# Mutating a minibinder against ribosomal protein uS15

The target is small ribosomal subunit protein uS15.

Target sequence: MSITAERKQELITEYATKAGDTGSPEVQVAVLSERISNLTNHFKSHKKDNHSRRGLLKMVSQRRRLLDYLKEVNHSRYQVLIEKLGLRR

Starting binder: SETERLKARARAALRDFRAYLDSDNISDDEAFRKLMKVLEDLFDVLATDLSEEAEARMFKVIDLLIKFADPPSEPIEDLKEAADDLLEIIDQ

Predicted starting complex, target first:
């Protein structure tokens, strides 16, 4: 499920690790988390949409790979990110 | 029925996942793989004619499973509880 350009910019601004950051793991995970949430809500009213189900599971896998990467390369940034997104609470 | 067949498949996936979470050496890769199988099978059940109450309860727990999907080994007690809740919901 897509997000608006305005919402994406808000997420970029909030999660950027430095000025101009539009593609770090933090930004990518934040955008994916929003899209996952939007698509899950879509399913509550469109339970037979098989394309969206496949897309949801794909995004969950993508988010996991980014989080695993961040955890491997910078555990401190990983910890900050998962706390900020609420992924462990 | 088709619904009962899909429920049985979801139940099997849930039991397999739940039992794995009790094992001694949990691999995050394997736990994630089992969790994705659970989600796939649950979505097939949700595509059947469940009561509105059962659907709402299932989606609440699915939201938790997705929230705790990486790494599964850290929120393991929450995942166990979620799997147990889903098994109860499916049996109704």
């Amino acid at each position: 499920m897509s997000i608006t350009a305005e919402r994406k910019q808000e997420l970029i601004t909030e999660y950027a690790t430095k000025a101009g950051d539009t593609g770090s793991p933090e930004v990518q995970v934040a955008v994916l988390s929003e899209r996952i949430s939007n698509l899950t809500n879509h399913f509550k009213s469109h339970k037979k949409d098989n394309h969206s189900r496949r897309g949801l599971l794909k995004m969950v896998s993508q988010r996991r790979r980014l989080l695993d990467y961040l955890k491997e390369v910078n555990h401190s940034r990983y910890q900050v990110l998962i706390e900020k997104l609420g992924l462990r609470r | 029925s088709e619904t009962e067949r899909l429920k049985a498949r979801a139940r099997a996936a849930l039991r397999d996942f739940r039992a794995y979470l009790d094992s001694d050496n949990i691999s995050d890769d394997e736990a994630f793989r089992k969790l994705m199988k659970v989600l796939e099978d649950l979505f097939d059940v949700l595509a059947t004619d469940l009561s509105e109450e059962a659907e709402a309860r299932m989606f609440k727990v699915i939201d938790l499973l997705i929230k705790f999907a990486d790494p599964p080994s850290e929120p393991i007690e929450d995942l166990k509880e979620a799997a147990d809740d889903l098994l109860e919901i499916i049996d109704q």

All structures and outcomes here are computed, so every statement about binding is a prediction rather than a measurement.

## Charged contacts and aromatic packing

Round 1 mutates the binder with D28N and E55D. D28 grazes target R64, while E55 packs against target K47 in a salt bridge. The variant ranks lower, so the starting binder remains the parent sequence. N28 hydrogen-bonds to R64 through its backbone and D55 keeps the bridge, but binder F32 loses target V60, which may explain the decline.

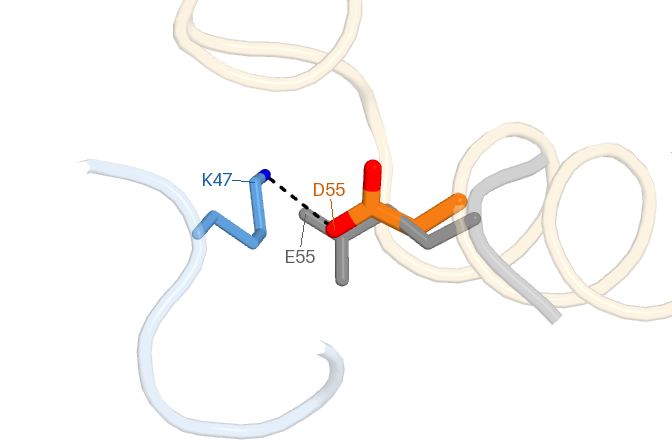
E55D beside target K47, with the old side chain gray, the new one orange and target residues blue. Only one of the repeated predictions is pictured each time, with dashes for its possible hydrogen bonds; the text goes by what most predictions agree on, which may be fewer bonds.

Round 2 combines D29S, F32L and F59L. D29 bridges to target R64, F32 rests on target V60, S61 and R64, and F59 lies against target F43, K44 and K47. This set is predicted to be very damaging. No reliable pose emerges; removing both rings and a salt bridge may cost too much together.

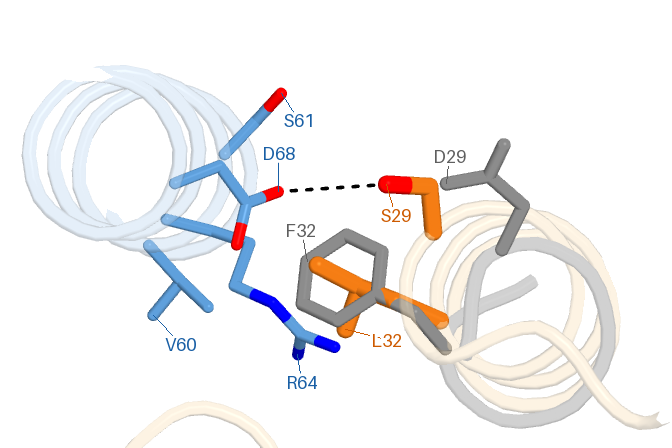
F32L and D29S with target V60, S61, R64 and D68.

## The turn after helix 3

Round 3 introduces D70G and P71M. D70 packs on target R64 and L67, close to the like-charged target D68, and P71 touches target R88. The variant ranks higher and becomes the parent sequence. M71 settles on target L67 and Y78, binder E74 hydrogen-bonds to Y78, and binder D28 bridges to target K71. Relieved repulsion and new hydrophobic packing could both contribute.

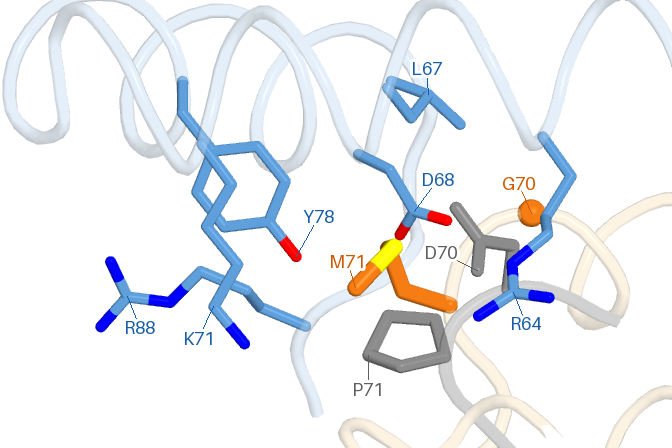
D70G and P71M with target R64, L67, D68, K71, Y78 and R88.

## Along helix 3 and its neighbors

Round 4 pairs F59Q with D63E, replacing the ring against target F43, K44 and K47 and lengthening the acid that bridges to K44. Binding is predicted to be weaker. E63 keeps the bridge and Q59 hydrogen-bonds to the K44 backbone, but these probably do not repay the lost aromatic packing.

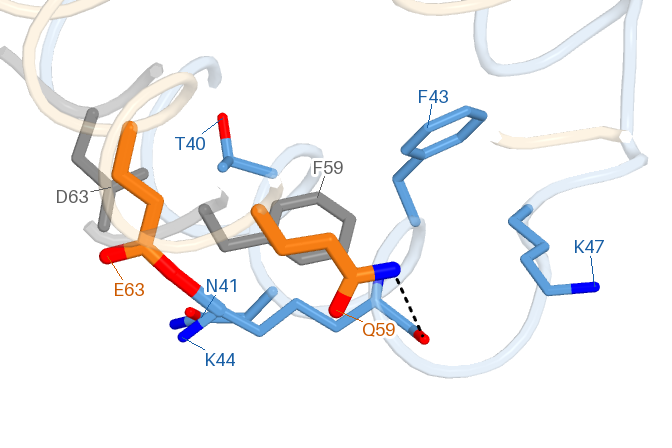
F59Q and D63E with target T40, N41, F43, K44 and K47.

In round 5, F59Q comes with A19S and F68Y. A19 has no steady target contact, F68 packs on target L87, and F59 has its usual partners. The changes are predicted to be tolerated, and the parent sequence stays. The pose shifts: Q59 only brushes target T40, Y68 meets target R88, and binder D44 bridges to target R54. New contacts may offset the lost ones.

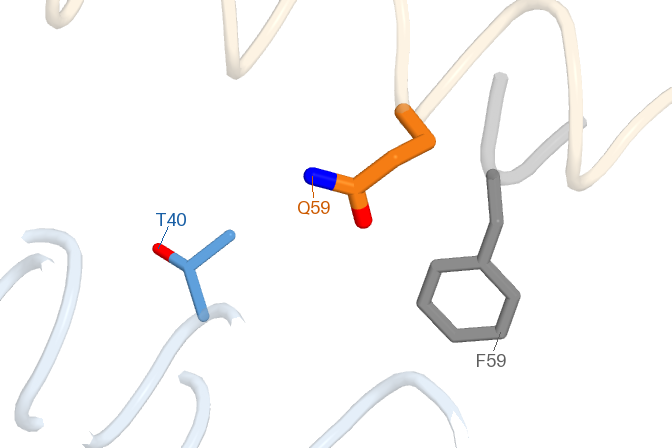
F59Q near target T40, with the old binder laid onto the new pose.

Round 6 makes E55P and I66R. E55 bridges to target K47, and the backbone of I66 hydrogen-bonds to target R63. The pair ranks far lower, and no dependable pose is found. Proline may disturb helix 3, while arginine brings positive charge near R63.

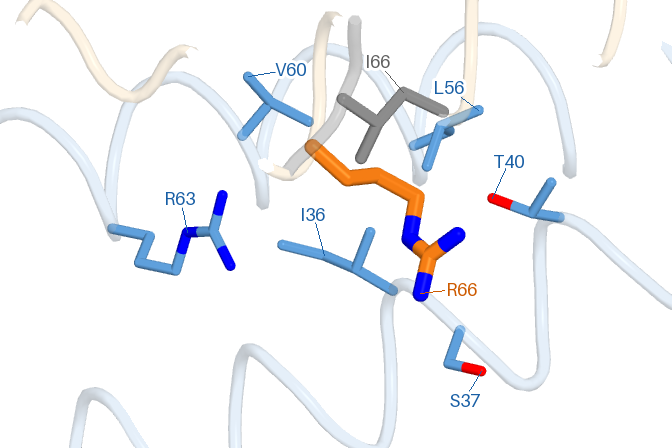
I66R with target I36, S37, T40, L56, V60 and R63.

## Contacts on either side of the interface

Round 7 brings F32V, E74L and P75V. F32 covers target V60, S61 and R64; E74 hydrogen-bonds to target Y78 and packs on I82; P75 skims target L87. The variant is predicted to bind more weakly. V32 retains only R64, and L74 and V75 hardly reach the target, suggesting that the lost packing and hydrogen bond go unreplaced.

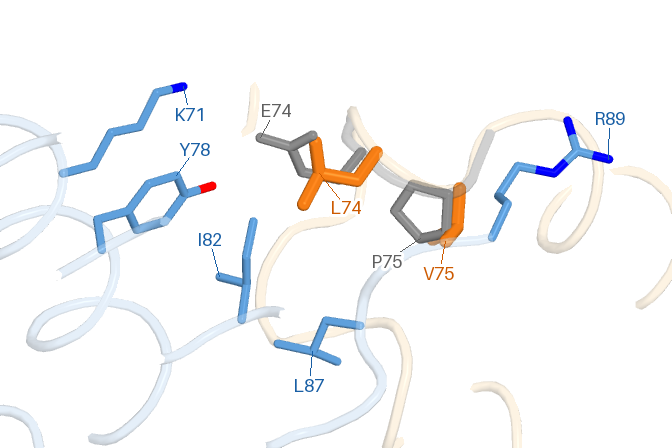
E74L and P75V with target K71, Y78, I82, L87 and R89.

Round 8 applies E55D and F59E, both at residues that pack on target K47, with F59 also touching target F43 and K44. The result ranks lower. Both acids bridge to K47, but position 59 loses target F43. In this pose, an extra charge pair seems a poor substitute for the ring.

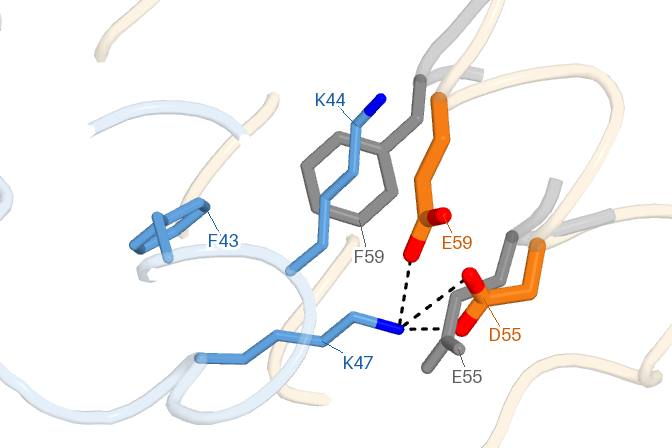
F59E and E55D with target F43, K44 and K47.

Round 9 tests M36W and D44Q, where M36 packs on target L57 and D44 bridges to target R53. Predicted binding is much weaker. W36 reaches target L57 and S61, Q44 has no steady partner, and binder M71 leaves target L67 and Y78. Either the added bulk or the missing charge could be responsible.

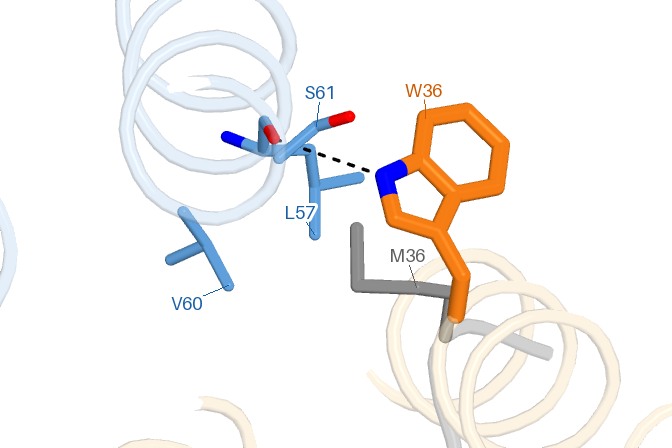
M36W with target L57, V60 and S61.

Round 10 combines D29H, E55L and F59D. D29 bridges to target R64, E55 bridges to target K47, and F59 packs on target F43, K44 and K47. The variant ranks about level and is not carried forward. In a shifted pose, L55 and D59 meet target R53, and binder D28 takes over the R64 bridge. As in round 5, rearrangement may compensate for losing F59.

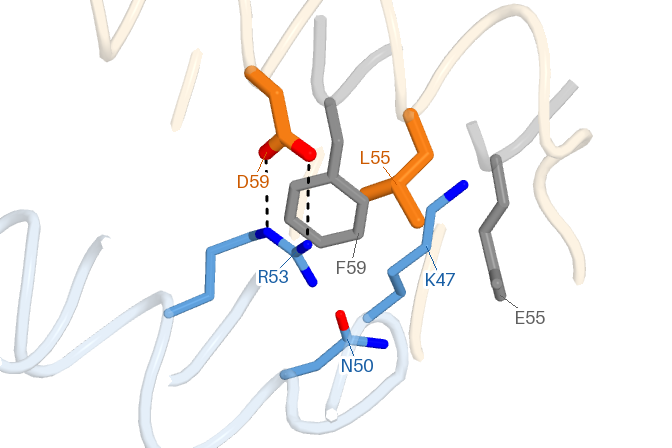
F59D and E55L with target K47, N50 and R53, the old binder laid onto the new pose.

## Around target R64 and the C-terminal tail

Round 11 makes D28S, M71V and P75K. D28 bridges to target K71, M71 packs on target L67 and Y78, and P75 lightly touches target L87. The set is predicted to be advantageous and becomes the parent sequence. S28 hydrogen-bonds to target R64 through both side chain and backbone. V71 keeps Y78 and joins binder K67 and K75 against L87. Enclosing that leucine plausibly helps, though no mutation is tested alone.

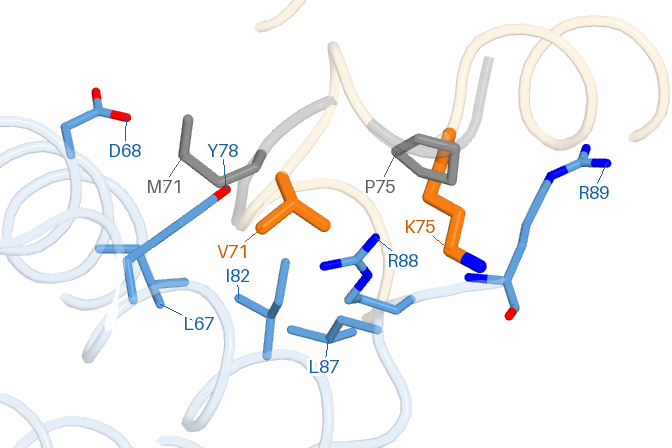
M71V and P75K with target L67, D68, Y78, I82, L87, R88 and R89.

Round 12 introduces K67L, A69E and E74D. K67 hydrogen-bonds to target R63 and the G86 backbone and packs on L87. A69 grazes target V60 and R64, and E74 holds target Y78 and I82. The variant ranks far lower. E69 gains a bridge to R63, but L67 trades its contacts for backbone bonding to target R88, D74 leaves Y78, and binder V71 loses Y78 and L87. Disruption of this cluster likely outweighs the bridge.

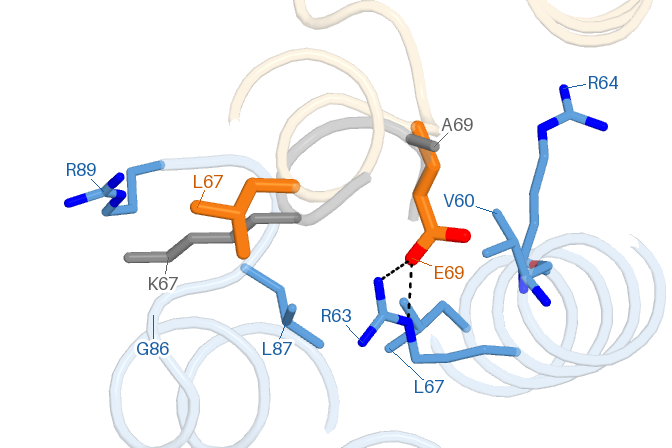
K67L and A69E with target V60, R63, R64, L67, G86, L87 and R89.

## Helices 2 and 3 over the target's hydrophobic face

Round 13 pairs M36P with I66R. M36 packs on target L57 and V60, and the I66 backbone bonds to target R63. The mutations are predicted to be severely damaging. The pose shifts, P36 makes only glancing contact, and R66 lies on target I36 and T40. Proline may distort helix 2, although I66R also accompanied the drop in round 6.

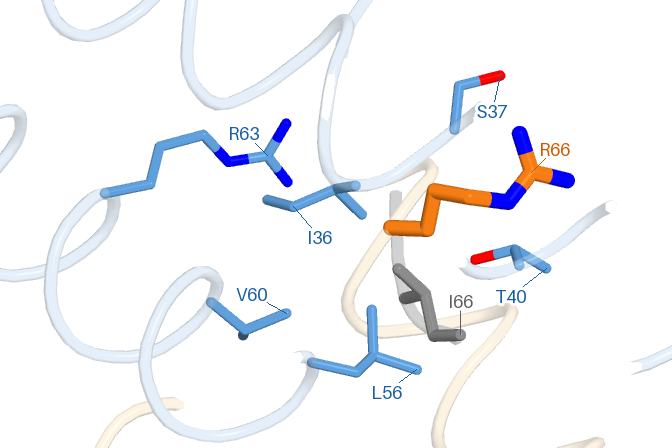
I66R with target I36, S37, T40, L56, V60 and R63.

Round 14 joins M36P to K67Q, altering the methionine on target L57 and V60 and the lysine contacting target R63, G86 and L87. The model predicts much weaker binding. Q67 merely brushes R63, and the pose shifts. As in round 13, binder S28, F32 and E40 lose contacts, which points toward the shared proline without isolating it.

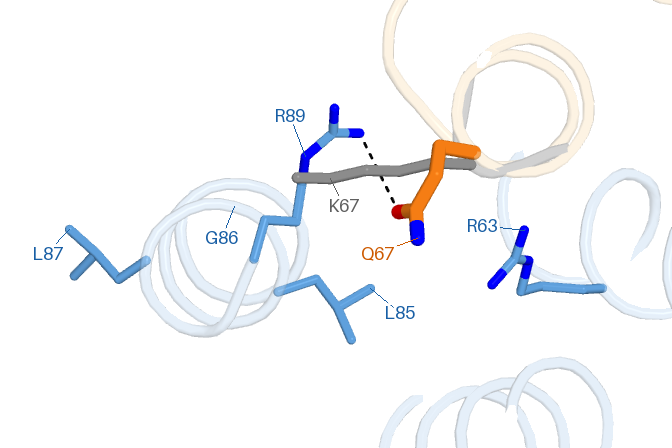
K67Q with target R63, L85, G86, L87 and R89.

Round 15 applies S28D, A69D and G70V. S28 hydrogen-bonds to target R64, which A69 and G70 only skim. This combination ranks far lower. D28 keeps just the backbone bond, D69 bridges to target R63, and V70 packs on target L67 and L87. Binder V71 loses L87 and binder E74 loses its Y78 bond, so larger residues may crowd this turn.

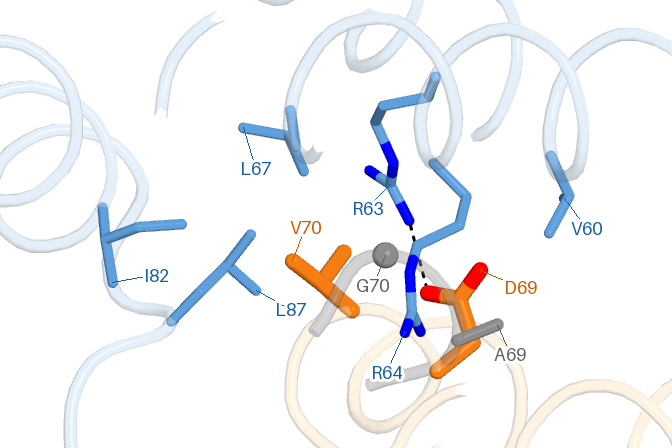
G70V and A69D with target V60, R63, R64, L67, I82 and L87.

Round 16 makes F32Q and A47W. F32 packs on target S61 and R64, while A47 barely reaches target K47 and K48. The variant is predicted to bind far more weakly. It adopts a different pose, with Q32 on R64 and W47 on target R54. Losing one ring and adding a bulky one elsewhere may unseat helix 2.

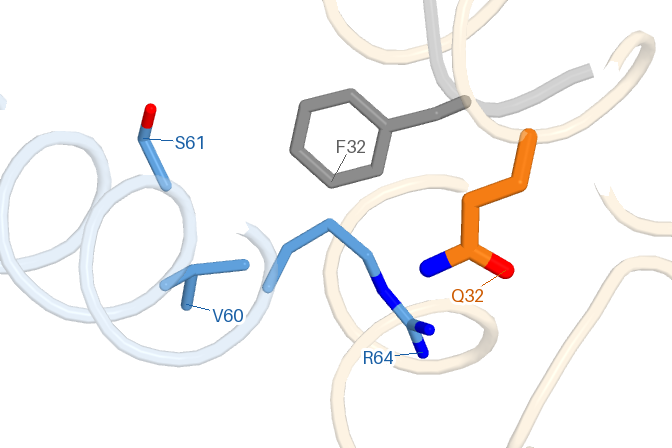
F32Q with target V60, S61 and R64.

## What uS15 wants from a binder

The best design comes from round 11 and carries D28S, D70G, P71V and P75K. It ranks far higher than the start, with a confidently predicted interface.

Final binder: SETERLKARARAALRDFRAYLDSDNISSDEAFRKLMKVLEDLFDVLATDLSEEAEARMFKVIDLLIKFAGVPSEKIEDLKEAADDLLEIIDQ

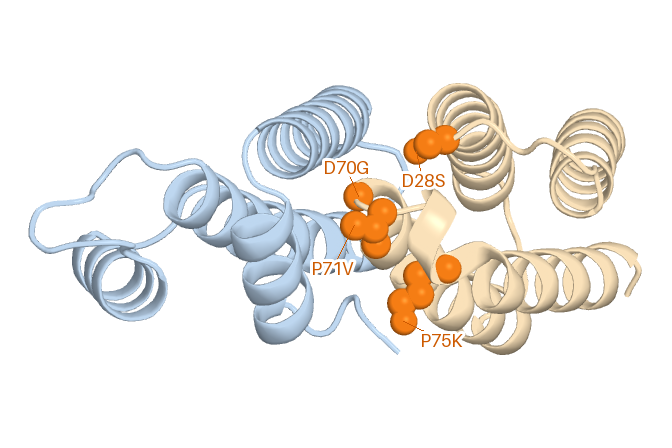
The whole final complex, with the target pale blue, the binder pale orange and side chains that differ from the start as orange spheres.

The predictions favor hydrophobic binder residues at 32, 36, 39 and 43, covering the target helix from L56 to R64. F59 suits target F43, and its replacement is tolerated only when the pose shifts. Around this core, binder D29, E40, D44, E55, D63 and D78 pair with target R64, R53, K47, K44 and R89, and serine at 28 offers hydrogen bonds to R64.

Near the target's tail, the favored binder has small residues at 69 and 70, valine at 71, lysines at 67 and 75 against target L87, and a glutamate at 74 reaching target Y78.

Although mutations are only tested in combination, the predictions argue against prolines within helices 2 and 3, tryptophan at 36 or 47, arginine at 66, smaller residues at 32, and new salt bridges that come at the expense of existing packing.